Side-chain replacements in a minibinder against ribosome-binding factor A

The target is ribosome-binding factor A from an Elusimicrobiota bacterium, a protein whose family helps the small ribosomal subunit mature. The site spans exposed beta strands, a neighbouring loop and the helices on either side. The binder is a 76-residue miniprotein with two helices.

Target sequence, possibly one domain of the protein: MISRRLERVNELLLREIANFVLENQPPDTGLLTFTSVKTTDDLMSARVFYSVLGSDAEKTRAAEALNGMKYDLTRSMRRLESLRRIPVLEFVWDETPERAARINELIQRIHTEEPPPPAPRRRKRPEGQ

Starting binder: DEEEERAYRALLRVLNELWLRIISLALKVEDAAEEGDEEELRRYARAAAKVLRRFERLFARYEAFRARQRRRRARQ

Modelled complex:
């Protein structure tokens, strides 16, 4: 079980990392999303899980950009008074979004079992009398 | 230019939030399917479909925005 303190650290890191990267990512890195952070109990290291919705080239550029931003990101986080130590970050590809994409195909098949919406009352009744 | 960058970052932020919601809902659909809970399965699937439609509309705006940016850079 992850302690409540460690959960708060993971949430804080996730938020700070996502905000920093959103403001500083270079172009053509696709939709770069952070899904979770798992910090060790001693706060020495943290795995930062991410995904990219984009081309293979954009995924490669995103991975390079993340590694290139590590130093500035760590410096930015040192301003956080709630952390005495900033863990060493390791960016890790998250396979969860690929699994979610397969489930999305299923969702599309059962997406809205609602009948086609009836004609709204605002749509004028046929003038055929 | 500064206004354009802010609009781009705002759109990215919303897209990221929606994508995370889609992932979370998809995992709940998977869990409901494994448990055989057909009612929860349909509930989460419908919720996911609604978020996906909003994501797709905003993603189209994002793509159009990027295409305009690329055309401007090519002219300069």
């Amino acid at each position: 079980m992850i302690s409540r303190r460690l959960e708060r650290v993971n949430e804080l890191l996730l938020r700070e990392i996502a905000n920093f990267v959103l403001e500083n990512q270079p172009p053509d890195t696709g939709l770069l999303t952070f899904t979770s952070v798992k910090t060790t109990d001693d706060l020495m290291s943290a795995r930062v899980f991410y995904s990219v919705l984009g081309s293979d080239a954009e995924k490669t550029r995103a991975a390079e950009a993340l590694n290139g931003m590590k130093y500035d990101l760590t410096r930015s986080m040192r301003r956080l008074e709630s952390l005495r130590r900033i863990p060493v970050l390791e960016f890790v590809w998250d396979e969860t979004p690929e699994r979610a994409a397969r489930i999305n195909e299923l969702i599309q098949r059962i997406h809205t079992e609602e009948p086609p919406p009836p004609a709204p009352r605002r749509r004028k009744r046929p003038e055929g009398q | 230019d500064e206004e354009e960058e802010r609009a781009y970052r705002a759109l990215l932020r919303v897209l990221n939030e929606l994508w995370l919601r889609i992932i979370s809902l998809a995992l709940k659909v998977e869990d409901a399917a494994e448990e055989g809970d057909e009612e929860e399965l349909r509930r989460y699937a419908r919720a996911a479909a609604k978020v996906l439609r909003r994501f797709e509309r905003l993603f189209a705006r994002y793509e159009a925005f990027r295409a305009r940016q690329r055309r401007r850079r090519a002219r300069q």

All structures and binding outcomes described here are computed, not measured.

At the start, binder helix 1 runs from target Leu22 and Glu23, across the strand bearing target Leu31 and Thr33, to target Pro97 and Ile103. Helix 2 returns alongside it toward target Asp28 and Glu58. Each variant is made from the parent, meaning the best design so far, and compared with it. Target residues are labelled as such, and all others belong to the binder.

1. Arg13Ala, Trp19Tyr, Ala45Val and Phe55Tyr together give a variant predicted to bind far more loosely than the parent. In the parent, Arg13 hydrogen-bonds to target Asn19 and pairs with target Glu23, Trp19 and Phe55 lie against target Leu31, and Ala45 meets target Ile110. The variant cannot be placed reliably on the target, so the cause remains open. The parent stays.

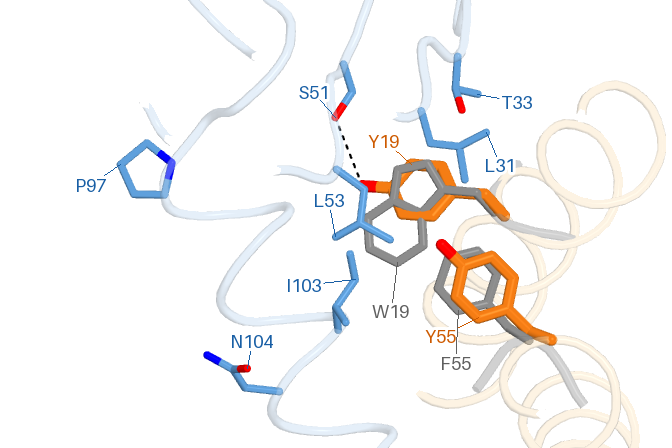
Trp19Tyr and Phe55Tyr near target Leu31, Thr33 and Leu53, with old side chains in gray, new ones in orange and target residues in blue. Dashes in these pictures mark polar contacts in a single prediction; the text goes by what most predictions agree on, which may be fewer bonds.

2. The predicted effect of Trp19Arg on binding, judged against the parent, is an improvement. Tryptophan rests on target Leu31 and Thr33, whereas arginine hydrogen-bonds to target Thr33 and Ser51 and lies against target Leu53. This patch mixes hydroxyl groups with nonpolar side chains, which probably suits a long hydrocarbon stem ending in hydrogen-bond donors. This variant becomes the parent.

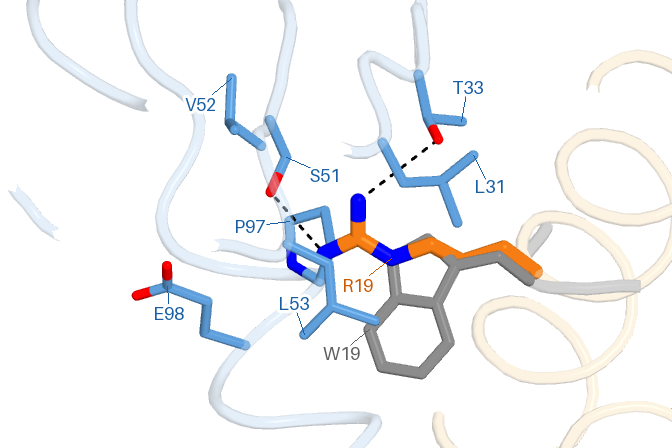
Trp19Arg beside target Leu31, Thr33, Ser51 and Leu53.

3. For Ile23Thr with Leu52Gln, the prediction is improved binding relative to the parent. Thr23 keeps isoleucine's contacts with target Pro97 and Ala100 and adds target Thr96. Leu52 lies against target Asn104 and Gln108, while Gln52 only grazes the former, and Ala49 loses target His111. These contacts do not clearly explain the gain, and neither replacement can be credited alone. Both are carried forward.

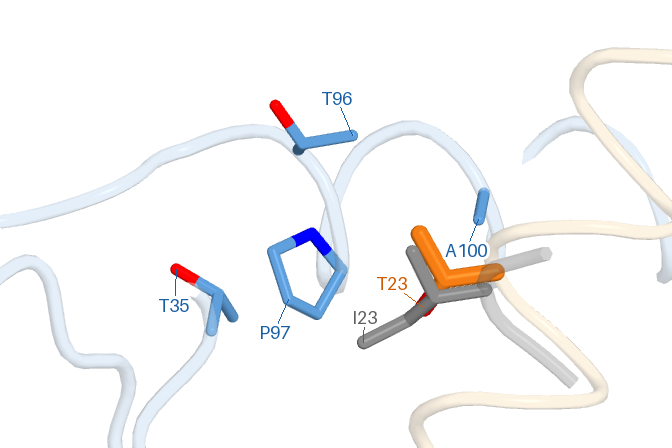
Ile23Thr beside target Thr96, Pro97 and Ala100.

4. Given Ala45Gly and Arg66Leu, the variant is expected to roughly equal the parent in binding the target. Position 45 only brushes target Ile107 before and after, with glycine also skimming target His111. Leu66 gives up arginine's salt bridges to target Asp28 and Glu58, and the contacts do not show why the variant tolerates this. Neither replacement is kept.

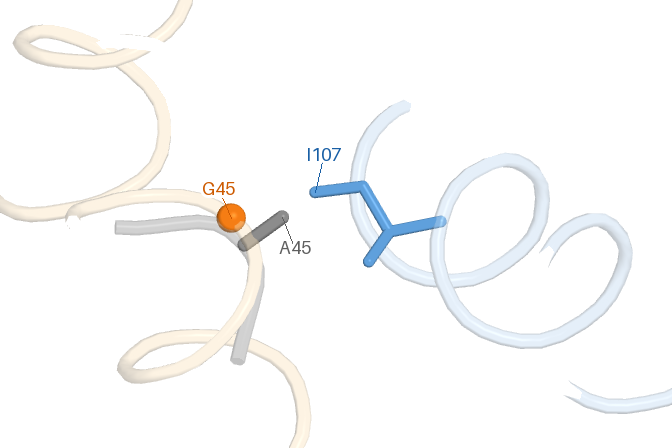
Ala45Gly next to target Ile107.

5. Thr23Ser with Tyr62Leu is a predicted loss for binding. Serine lacks threonine's methyl group and only skims target Thr96, Pro97 and Ala100. Leucine cannot make tyrosine's hydrogen bonds to the backbone of target Gly30 and Leu31. Arg66 gains a backbone bond to target Gly30 but loses target Glu58, and Arg9 loses its salt bridge to target Glu23. Either replacement could be responsible, and the parent stays.

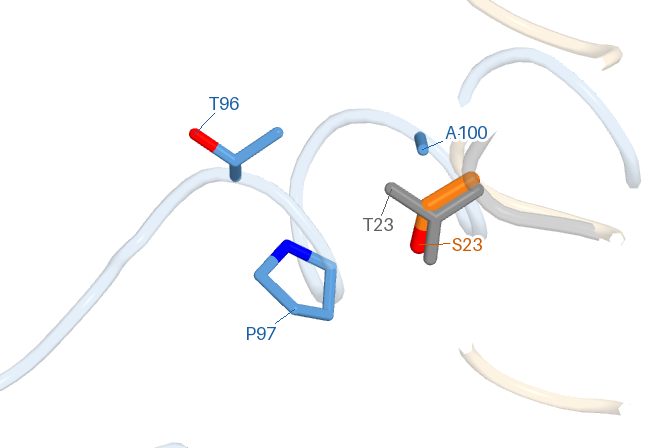
Thr23Ser near target Thr96, Pro97 and Ala100, with the parent laid onto the variant's pose.

6. After Arg19Lys, Thr23Ile, Phe59Tyr and Tyr62Lys, modelled binding deteriorates. Lys19 still hydrogen-bonds to target Ser51 but merely rests against target Thr33. Ile23 loses target Thr96, while Tyr59 preserves the contact with target Leu53. Lys62 loses tyrosine's backbone bonds, and Asn16 loses its bond to the backbone of target Leu32. A thinner hydrogen-bond network plausibly explains the decline, and the variant is set aside.

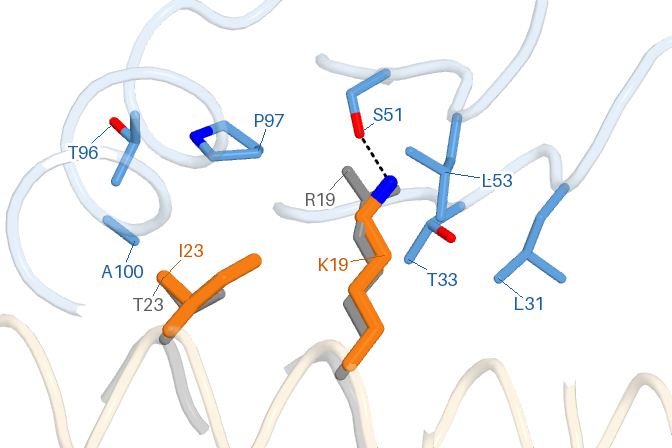
Arg19Lys and Thr23Ile near target Thr33, Ser51, Pro97 and Ala100.

7. With Leu20Val, Val29Met, Glu30Trp and Tyr62Asn, binding is predicted to be looser than the parent's. The shorter Val20 loses leucine's close fit against target Thr33 and Thr35. Met29 adds target Asn104 to the existing contact with target Ile107, and Trp30 trades a salt bridge with target Arg99 for packing against target Ile103. Asn62 no longer reaches the target backbone. The added packing apparently cannot offset the losses, so the parent stays.

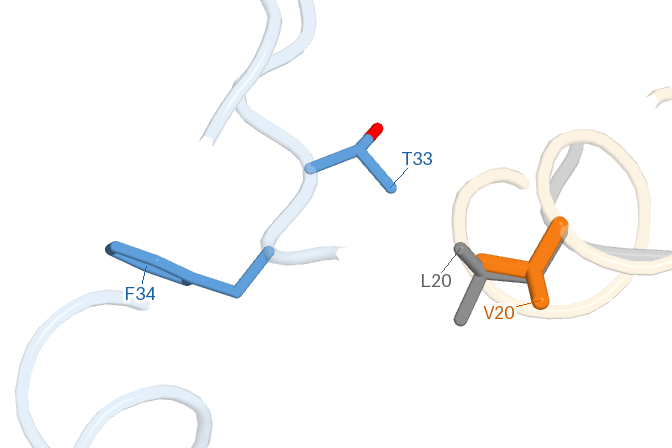
Leu20Val near target Thr33 and Phe34, with the parent laid onto the variant's pose.

8. The computed effect of Arg9Tyr, Arg13Tyr, Leu15Arg and Leu27Gln on binding is a large reduction. In the parent, Arg9 and Arg13 make polar contacts with target Glu23 and Asn19, while Leu15 and Leu27 cover target Leu31 and Thr96, respectively. A charge beside target Leu31 could be costly, but no trustworthy bound arrangement emerges to confirm this. None of the replacements is kept.

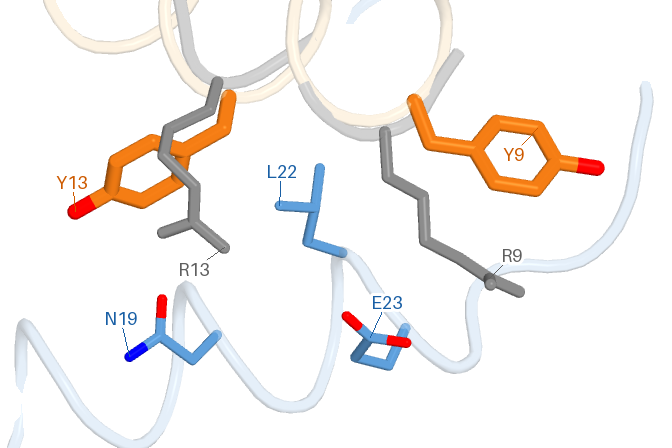
Arg9Tyr and Arg13Tyr near target Asn19, Leu22 and Glu23, with the variant laid onto the parent's pose.

9. For Arg9His with Ile22Val, the prediction is essentially unchanged binding. Histidine gives up arginine's salt bridge and backbone hydrogen bond to target Glu23 but lies against target Leu22 and Glu23, which may compensate. Binder position 22 only brushes target Asn104 with either side chain, so trimming it probably matters little. The parent is retained.

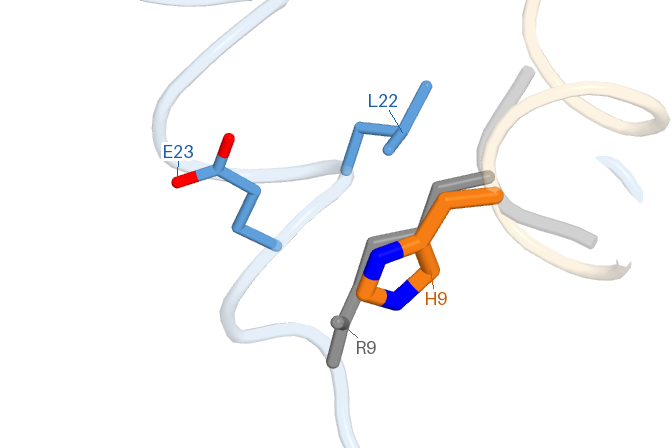
Arg9His beside target Leu22 and Glu23.

10. Given Arg66Phe, the variant is expected to fall short of the parent in binding. Salt bridges to target Asp28 and Glu58 give way to an aromatic ring against target Asp28. Variant 4 loses the same bridges without a net penalty, so the cost may come from crowding a carboxylate with a bulky nonpolar group, although Ala45Gly clouds that comparison. Arg66 stays.

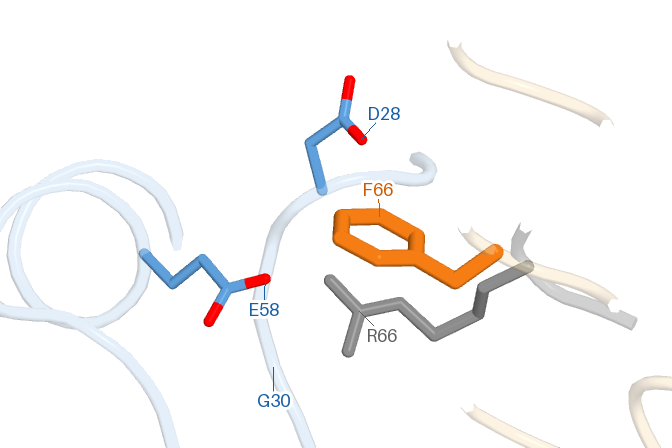
Arg66Phe near target Asp28, Gly30 and Glu58.

11. Arg19Trp is a computed loss for binding. The restored tryptophan sits against target Thr33 and Pro97 without arginine's hydrogen bonds to target Thr33 and Ser51, and Asn16 loses its bond to the backbone of target Leu32. This reversal agrees with variant 2 and suggests that the strands reward hydrogen bonding here more than aromatic bulk. Arg19 stays.

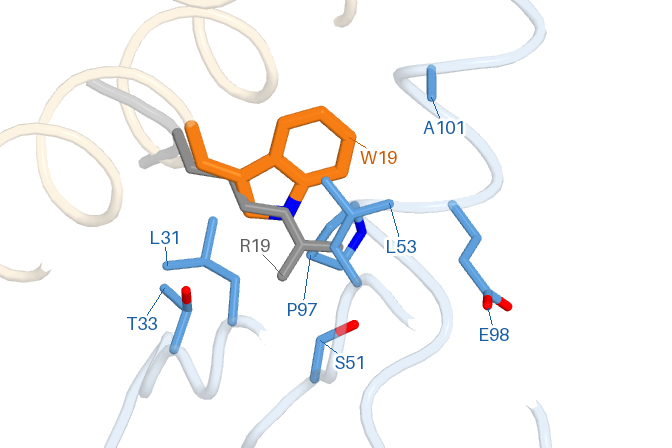
Arg19Trp among target Thr33, Ser51, Leu53 and Pro97.

12. After Arg9Lys, Ile22Gly, Ala26Val and Arg75Ala, predicted binding improves. Lys9 keeps the salt bridge to target Glu23, though not the backbone bond. Val26 retains alanine's contacts with target Ala100 and Ile103 and extends to target Asn104, as Gly22 withdraws from light contact with that same helix. Position 75 has no lasting contact either way, and Leu12 gains target Gln25. Fuller packing at position 26 is a plausible cause, but it is not isolated. All four replacements pass into the new parent.

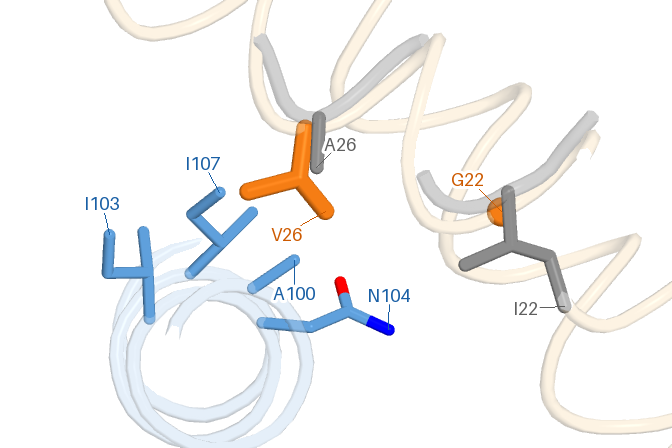
Ala26Val and Ile22Gly facing target Ala100, Ile103, Asn104 and Ile107.

13. Arg19Lys with Ala49Ile is predicted to bind more loosely than the parent. Lysine only grazes target Thr33, Ser51 and Leu53, and Asn16 again loses its bond to target Leu32. Ile49 settles against target Ile107 and His111, whereas alanine hardly reaches that helix. Lysine's amine probably cannot reproduce the bonding of arginine's broad guanidinium group, and the extra packing seems not to compensate. The parent stays.

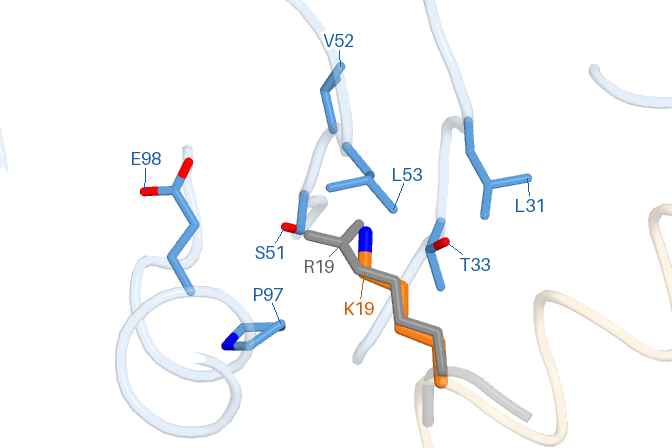
Arg19Lys beside target Thr33, Ser51 and Leu53.

14. The predicted effect of Arg19Glu and Leu20Phe, judged against the parent, is a large reduction in binding. Glutamate reverses the charge and removes the donors that serve target Thr33 and Ser51. Phenylalanine may be too bulky for leucine's place over target Thr33 and Thr35. Both explanations are tentative, since the variant yields no dependable model of the complex. It is set aside.

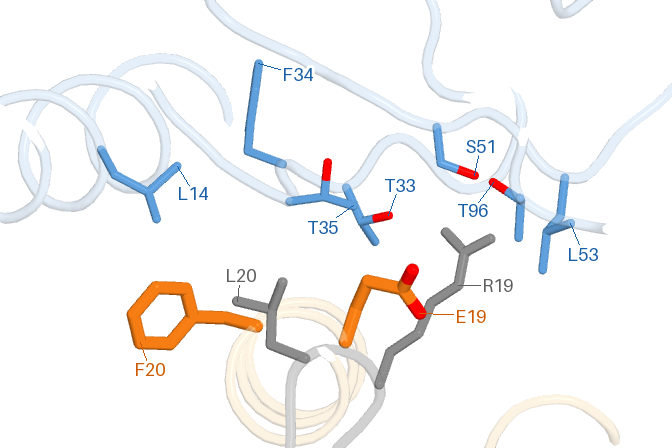
Arg19Glu and Leu20Phe near target Thr33, Thr35, Ser51 and Leu53.

15. For Phe59Met with Arg70Phe, computed binding is about unchanged relative to the parent. Methionine takes over the contact with target Leu53, suggesting that it needs no ring. Arg70 only skims target Asp28 and Glu58, and Phe70 makes no lasting contact. Several contacts elsewhere lapse without an evident net cost, including the salt bridge from Arg66 to target Asp28. The parent is retained.

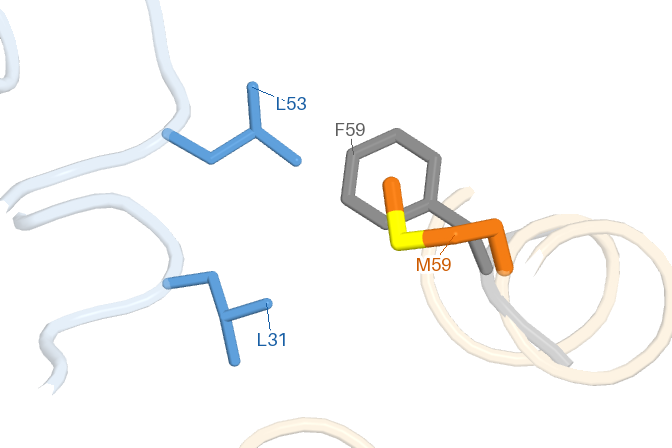
Phe59Met beside target Leu31 and Leu53.

16. Given Glu30Asp and Tyr62Met, the variant is expected to bind about as well as the parent. The shorter Asp30 loses target Arg99 and Ile103, and Met62 only brushes target Leu31, without tyrosine's backbone bonds. Meanwhile Arg66 leaves its salt bridges to bond to the backbone of target Gly30, and Arg13 pairs with target Glu23. These shifts may compensate, although a similar move by Arg66 does not rescue variant 5. Neither replacement is kept.

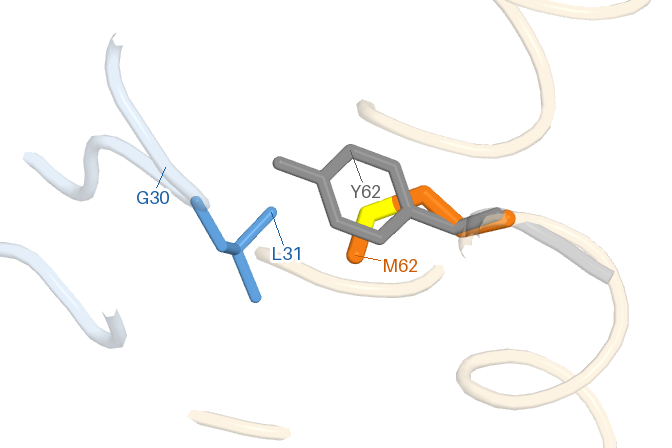
Tyr62Met next to target Gly30 and Leu31.

17. The combination of Arg13Val, Val29Asp, Arg46Lys and Arg70Tyr is a predicted loss for binding. Val13 loses the hydrogen bond to target Asn19 and most of the contact with target Leu22. Asp29 still meets target Ile107, but sets a charge against a nonpolar side chain. These seem likelier causes than positions 46 and 70, which give up only glancing contacts. The parent stays.

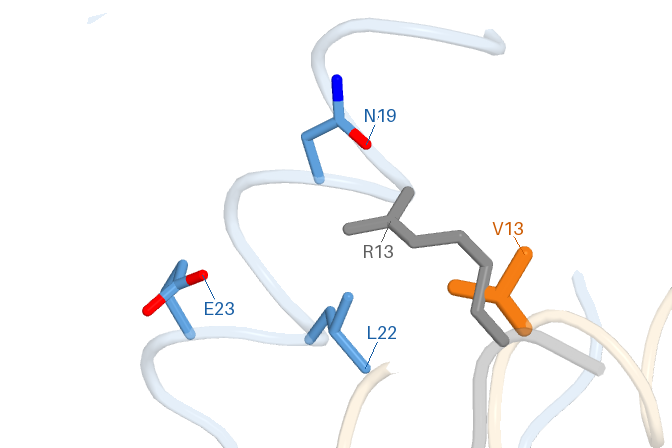
Arg13Val near target Asn19, Leu22 and Glu23.

18. After Phe55Asn and Tyr62Lys, modelled binding deteriorates sharply. Asn55 keeps phenylalanine's contact with target Leu31 but loses target Leu53. The binder shifts, and Lys62 bonds to the backbone of target Leu22 instead of target Gly30 and Leu31. Asn16 and Arg19 lose their bonds to target Leu32 and Thr33, respectively. The aromatic pair probably helps hold the binder in register, and the variant is set aside.

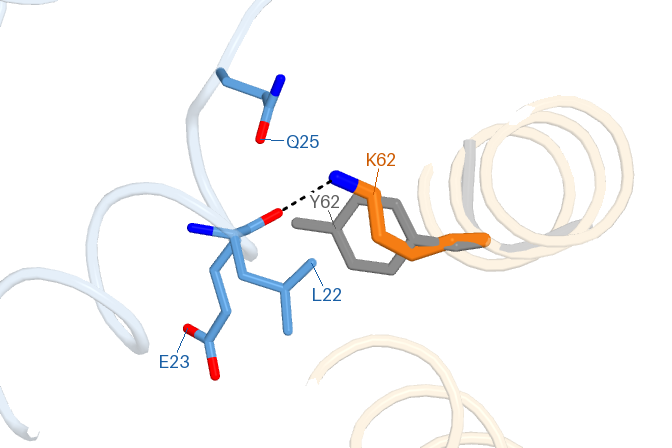
Tyr62Lys near target Leu22, Glu23 and Gln25, with the parent laid onto the variant's pose.

The best design overall is variant 12, which is predicted to bind far better than the starting binder and has a confidently modelled interface. It carries Arg9Lys, Trp19Arg, Ile22Gly, Ile23Thr, Ala26Val, Leu52Gln and Arg75Ala.

Final binder: DEEEERAYKALLRVLNELRLRGTSLVLKVEDAAEEGDEEELRRYARAAAKVQRRFERLFARYEAFRARQRRRRAAQ

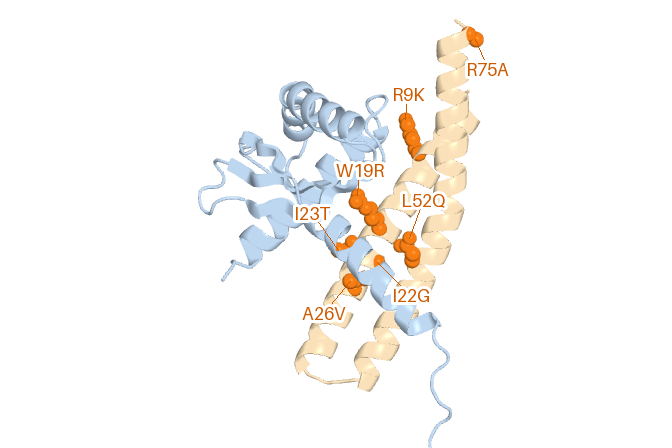
The whole final complex, with the target in pale blue, the binder in pale orange and side chains that differ from the start as orange spheres.

The predictions favor a binder that meets the target's strands with hydrogen bonds surrounded by nonpolar packing. The clearest preference is arginine at position 19, bonding to target Thr33 and Ser51. It outperforms tryptophan in direct comparisons, and every variant with lysine or glutamate there fares worse. Nearby, Asn16 bonds to target Leu32 and Thr33, while Leu15, Leu20, Phe55 and Phe59 cover target Leu31, Thr33, Thr35 and Leu53. Tyr62 adds backbone hydrogen bonds, although one variant does without them at no net cost.

Along the target's helices, the evidence comes from combined replacements. It favors compact, branched threonine at 23 and valine at 26 near target Ala100, a nonpolar residue at 29 against target Ile107, and arginine at 13 reaching target Asn19. Positions 9, 30, 59 and 70 appear more tolerant. The predictions argue against phenylalanine at 66 beside target Asp28, against exchanging both Phe55 and Tyr62 for polar, nonaromatic residues and, more tentatively, against charges at the nonpolar contacts made by positions 15 and 29.